A tryptophan stood at the start of one target helix, the only one in a site built from several helices and the loops beside them. The target was a bacterial DUF1016 N-terminal domain-containing protein, and the binder was a helical minibinder of 65 residues. All structures and binding outcomes here were computed from models of the complex, not measured.

Target sequence: MNNLNEQNITYSKSDNLLKDARQIIERTRKYAYNAINIALVQRNWLLGKRIAEEELQGENRAKYGEEIIETLSKELTKIYGKGFDYSSLYKYSKFYKLFPEILDSLSPESYPILSWTHYRVLLQVENNDARNWYMKEAAQQT

Starting binder: MSALRREVIRQLKERVPDFNKLSEASQQGIIDGAVKSVPGLSPDEMSNALDFIGEVAKKILKAEQ

Here is the predicted structure of the unmutated complex.
């Protein structure tokens, strides 16, 4: 089974062999880059979504949400090790809340490739109009 | 090569023993993606991100073989 071909690596064939060969090679690099970007953004968003869903069962009470994140942080740290501290999980929850429909746009064909770093910066922008402007500007430049 | 890129490569190779068996294009794409994803992260956050990126790289490696 050839999973690399099933990831739809295609190119626009021309009459120039070297040009076509270079295009094929460069598409593979871009595809690997996009796979990393999409997978990390997806993981953080899905963790955030699941945390936010649990918070709804406590009617979005702030103290309950803090308890959920603290408990989850301790358990994930036991299982997976460092990097799931309270601050990280809180950022993932905030990420979902600010971008609840982002996963619909994370297909390889339609995704303007914003990285997790871009979204982390957007989380720090408190003004909704400024955040939306920055997101549109970053997506147009990708 | 930047210091960040060297450190990312070092940590990726720790996590993916067969990293060099990836095609050159895939190696560079994975490194590019990791280098773009980690700025501003604490050391623990960076380690966590690279753990996950390493798992994605292993899946790409398996698909190439």
């Amino acid at each position: 089974m050839n999973n690399l071909n099933e990831q739809n690596i295609t190119y626009s064939k021309s009459d120039n062999l070297l040009k076509d060969a270079r295009q094929i090679i460069e598409r593979t690099r871009k595809y690997a880059y996009n796979a990393i970007n999409i997978a990390l953004v997806q993981r953080n968003w899905l963790l955030g979504k699941r945390i936010a869903e649990e918070e709804l069962q406590g009617e979005n009470r702030a103290k309950y949400g803090e308890e959920i994140i603290e408990t989850l942080s301790k358990e994930l740290t036991k299982i997976y090790g460092k990097g799931f501290d309270y601050s990280s999980l809180y950022k993932y929850s905030k990420f979902y809340k600010l971008f609840p429909e982002i996963l619909d746009s994370l297909s390889p064909e339609s995704y303007p490739i914003l990285s997790w770093t871009h979204y982390r910066v957007l989380l720090q922008v408190e003004n909704n109009d400024a955040r939306n402007w920055y997101m549109k500007e970053a997506a147009q430049q990708t | 090569m930047s210091a960040l890129r060297r450190e990312v490569i070092r940590q990726l190779k720790e996590r993916v023993p067969d990293f060099n068996k990836l095609s050159e294009a895939s190696q560079q794409g994975i490194i590019d993606g990791a280098v773009k994803s980690v700025p501003g992260l604490s050391p623990d956050e960076m380690s966590n991100a690279l753990d996950f990126i390493g798992e994605v790289a292993k899946k790409i490696l398996k698909a190439e073989q």

The first mutant combined G33Q and K36E in the binder's second helix, and introducing them lowered predicted binding. Neither the starting design nor the mutant settled into a reliable pose, so no contacts could explain the drop. The starting design remained the current lead.

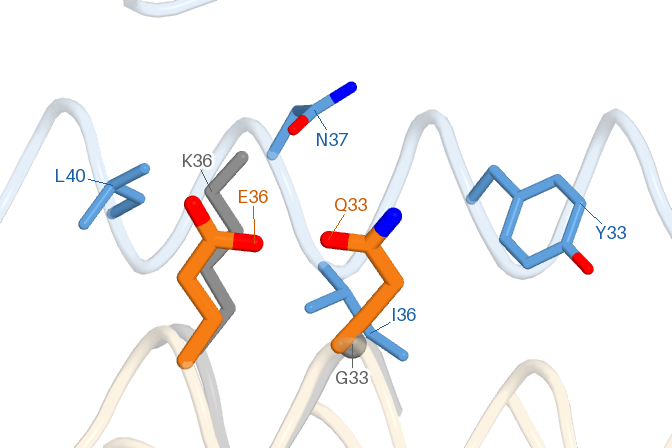
G33Q and K36E near target Y33, I36, N37 and L40, with the old binder overlaid on the new pose (old side chains gray, new ones orange, target residues blue). These views use one predicted model apiece and draw its polar contacts as dashes; the text counts only contacts that most of the models share.

With A63L and E64S, at the end of the third helix, modelled binding worsened. The pair added a hydrophobic side chain and removed a charge, but the binder's placement remained uncertain.

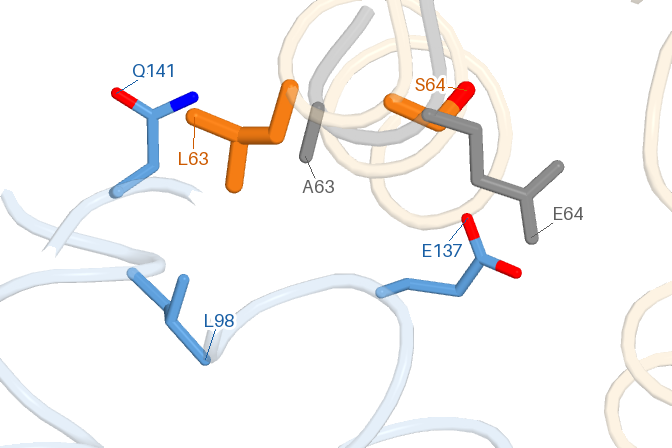
A63L and E64S near target L98, E137 and Q141, with the old binder overlaid on the new pose.

Edited by G40I and I53L, the binder was expected to bind less strongly. One mutation put a branched side chain into a loop and the other reshaped one in the third helix. Without a dependable pose, neither could be blamed.

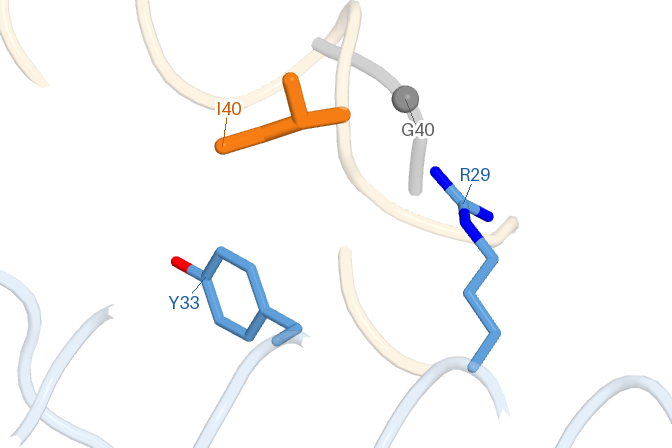
G40I near target R29 and Y33, with the old binder overlaid on the new pose.

G33Q alone compared unfavorably with the current lead in the prediction. Glutamine offered hydrogen-bonding groups that glycine lacked, yet the binder still found no definite seat.

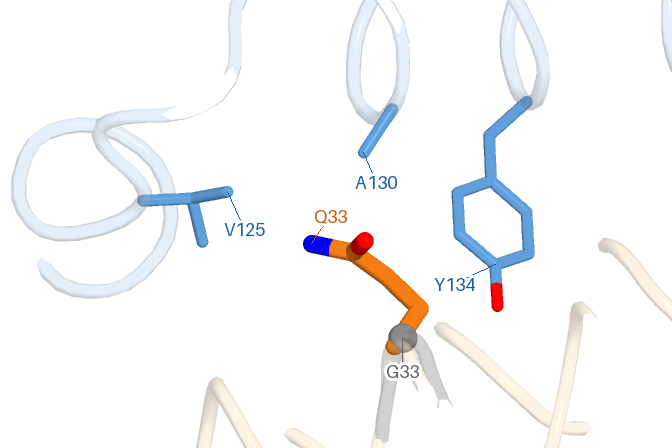
G33Q near target V125, A130 and Y134, with the old binder overlaid on the new pose.

Introducing N48W and I60V, both in the third helix, reduced computed binding. Even with a large aromatic ring added, the model could not place the binder with confidence.

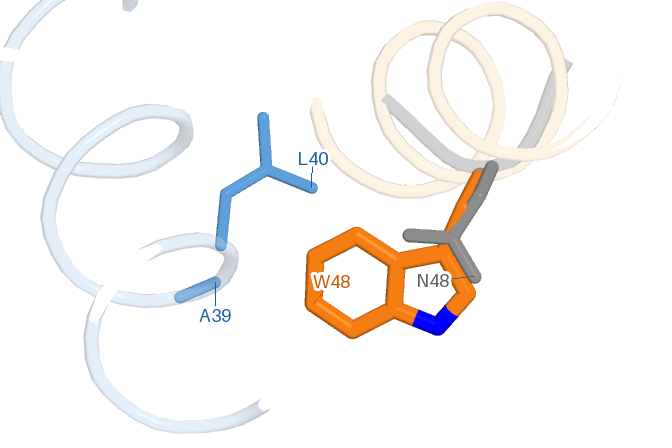
N48W near target A39 and L40, with the old binder overlaid on the new pose.

Predicted binding with G29K and V56L declined. These enlarged side chains in the second and third helices respectively, but the docking was too uncertain to show why that hurt.

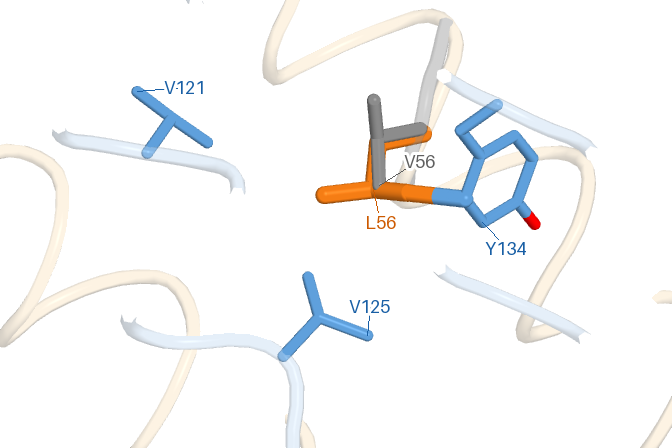
V56L near target V121, V125 and Y134, with the old binder overlaid on the new pose.

Given D32N and I53L, the binder was predicted to hold the target more weakly. The mutant lost a negative charge from the second helix and again lacked a trustworthy pose. The starting design was still the current lead.

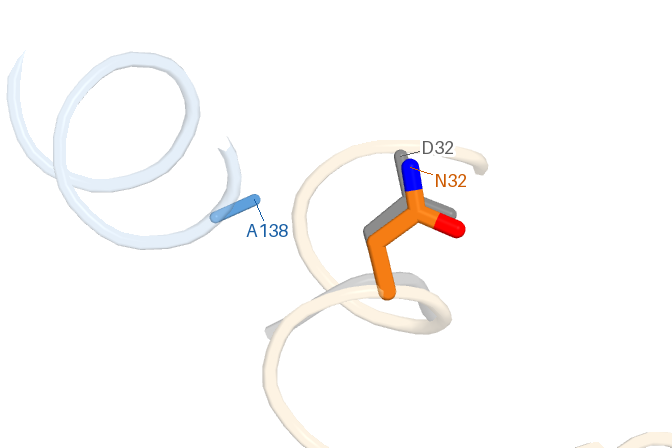
D32N near target A138, with the old binder overlaid on the new pose.

S26T with F52W came out ahead of the current lead in modelled binding, and a definite pose emerged. The binder's W52, in the third helix, lay against target A39, L40 and R43 and hydrogen-bonded to the backbone of A39. Its T26, in the second helix, only grazed target T28 and A32. Tryptophan has a ring NH that phenylalanine lacks, so it plausibly served as an anchor, although the two mutations were never separated. Both were carried forward.

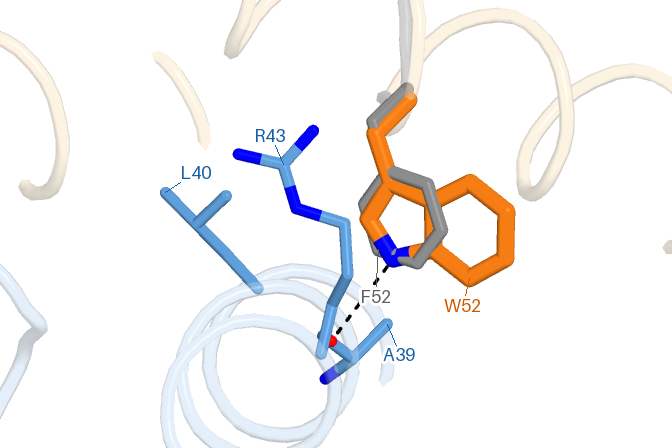
F52W with target A39, L40 and R43.

Introducing A63K raised predicted binding by a large margin. The alanine, near the binder's C-terminus, had made no consistent contact, whereas the lysine reached target N5. Elsewhere, binder A25 came to rest on target I25, while the backbone of binder P39 lost its hydrogen bond to target R120. These modest changes did not readily account for so large a gain. The mutant became the current lead.

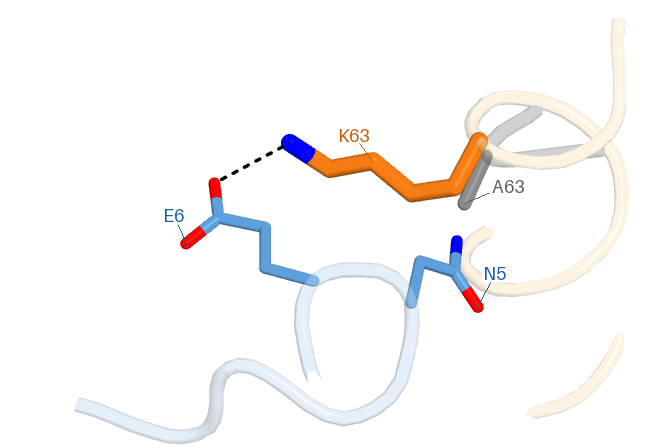
A63K with target N5 and E6.

Computed binding with I30V and K36E, both in the second helix, improved. Binder position 30 leaned on target I36 before and after. At binder position 36, the lysine had packed against target Y33 and made a backbone hydrogen bond to T117. The glutamate kept those contacts, packed against target S115, and added hydrogen bonds to S115 and H118. A carboxylate is a good acceptor for serine and histidine donors, which probably suited this patch. In the binder's loop, the backbone bond to target R120 shifted from G40 to P39, and P39 let go of target T117. Both mutations joined the current lead.

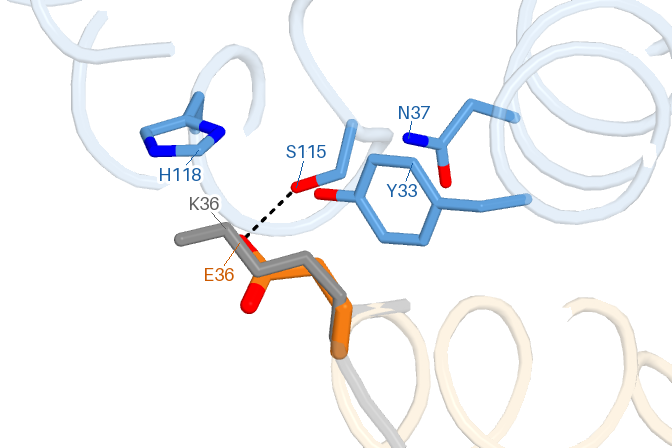
K36E with target Y33, N37, S115 and H118.

Edited by G33Q and E45Q, the binder was expected to bind about as strongly as before. Its G33 had only brushed target Y33, I36 and N37, whereas the glutamine packed against these and L40 and bonded to the Y33 backbone. In the third helix, Q45 kept the hydrogen bond to target S88 and replaced an unfavorable approach to D85 with a hydrogen bond, but gave up the salt bridge to K91. Binder E36 and S37 also rearranged their contacts. Gains and losses may have cancelled, and the current lead stayed.

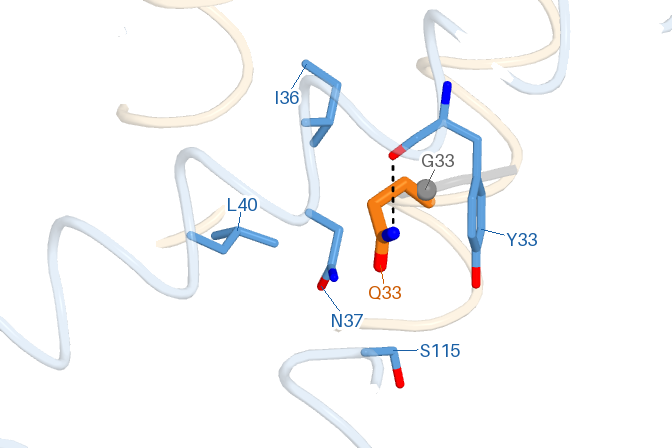
G33Q with target Y33, I36, N37, L40 and S115.

G29S fell far below the current lead in predicted binding. The binder's glycine, in the second helix, had sat in light contact with target R29, A32 and Y33, and with serine there the model lost its reliable pose. The helices probably approached too closely at this point to admit even a small side chain.

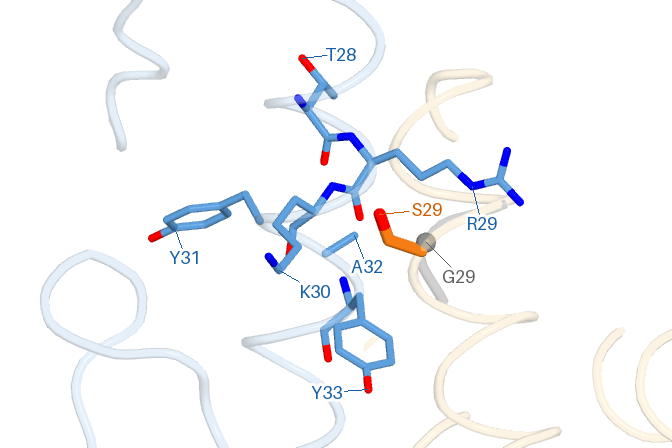
G29S overlaid on the earlier design's pose, with target residues T28 through Y33.

Introducing L41E left modelled binding essentially intact. The leucine, in the binder's loop, had rested against target R120. The glutamate formed a salt bridge with that arginine and a hydrogen bond to target W116. The cost of stripping water from a charge may have offset the new bonds, and the mutation was not kept.

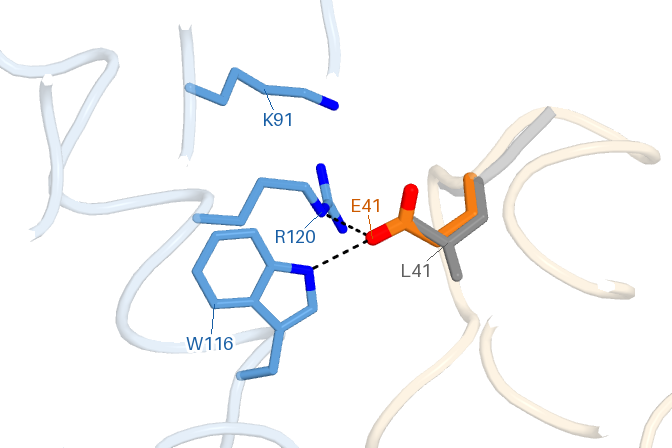
L41E with target K91, W116 and R120.

Predicted binding with L41E and E45Q together held. Binder E41 again bonded to target W116 and R120, this time also packing on the arginine. Q45 retained only the hydrogen bond to target S88, shedding both the repulsion from D85 and the attraction to K91. The trade appeared even, and the current lead was unchanged.

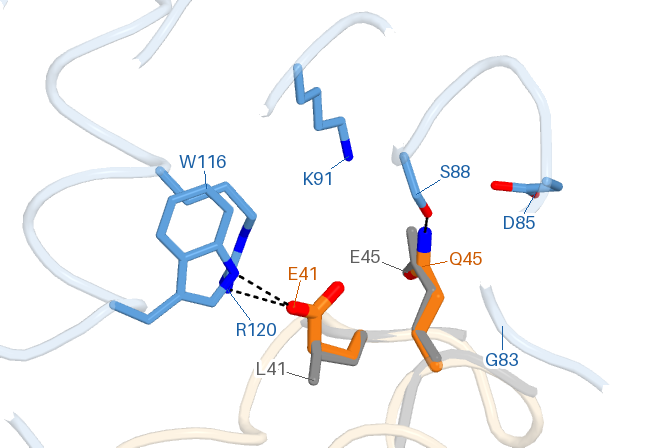
L41E and E45Q with target G83, D85, S88, K91, W116 and R120.

With V30I, which restored the original residue, the binder was expected to bind just about as strongly. Either side chain packed against target I36, so the extra carbon seemed to matter little. This pointed to K36E as the source of the earlier paired gain. The current lead kept its valine.

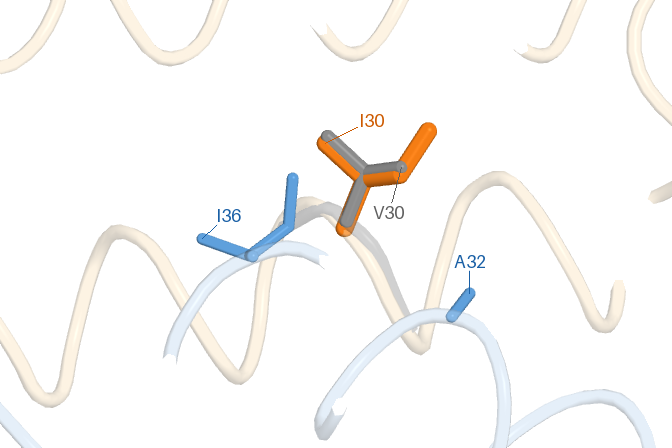
V30I with target A32 and I36.

G33Q with L41E was predicted to be much worse than the current lead. Binder Q33 again lay across target Y33, I36, N37 and L40, and E41 paired with R120 but made no bond to W116. As in the G33Q and E45Q mutant, binder E36 lost its packing on target S115 and binder S37 its backbone bond to T117. Here binder N48 also lost its bond to the backbone of target K82. Each mutation had been tolerated in another setting, so together they may have strained the fit, though the contacts did not fully explain the size of the loss.

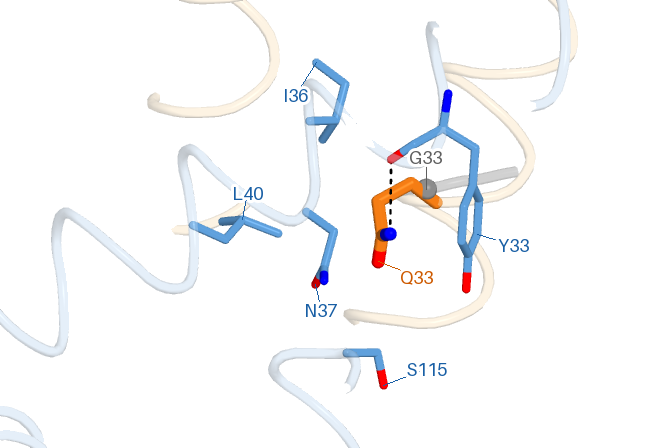
G33Q with target Y33, I36, N37, L40 and S115.

Introducing D44T and K63R, at opposite ends of the third helix, lowered computed binding. Binder position 44 packed against target K82 with either residue. R63 touched target E6, whereas K63 had no persistent contact in the current lead. Removing a negative charge beside a target lysine may have cost something, but neither mutation was tested alone, and both were dropped.

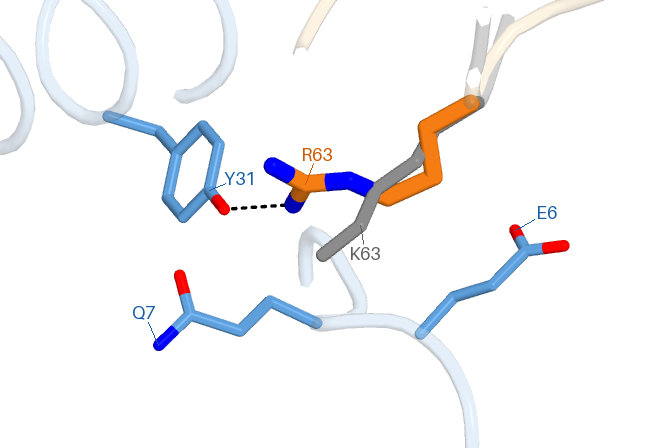
K63R with target E6, Q7 and Y31.

The best design overall carried S26T, I30V, K36E, F52W and A63K. It had a confidently modelled interface and far better predicted binding than the start.

Final binder: MSALRREVIRQLKERVPDFNKLSEATQQGVIDGAVESVPGLSPDEMSNALDWIGEVAKKILKKEQ

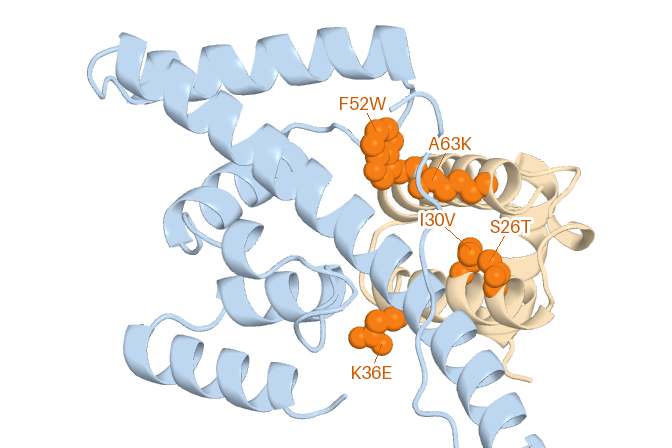
The final complex, with the target pale blue, the binder pale orange and side chains that differ from the start as orange spheres.

The predictions favored a binder that covered the target helix bearing I36, A39 and L40 with hydrophobic side chains. Tryptophan at binder position 52 supplied both packing and a backbone hydrogen bond, supported by A49, I53, V56 and either valine or isoleucine at 30. Along that same target helix, the models favored glycine at binder position 29, with binder D32 pairing with target R29.

On the polar side, they favored glutamate at binder position 36 for target S115 and H118, while the backbone of binder E36, S37 and P39 engaged target T117 and R120. Binder N48 bonded to target R43 and the K82 backbone. Positions 41 and 45 were more forgiving, accepting leucine or glutamate and glutamate or glutamine respectively. Lysine at 63 was worth keeping, although its role remained unclear. The changes to avoid were a side chain at 29, G33Q combined with L41E, and D44T combined with K63R. Extra contacts alone did not guarantee stronger predicted binding.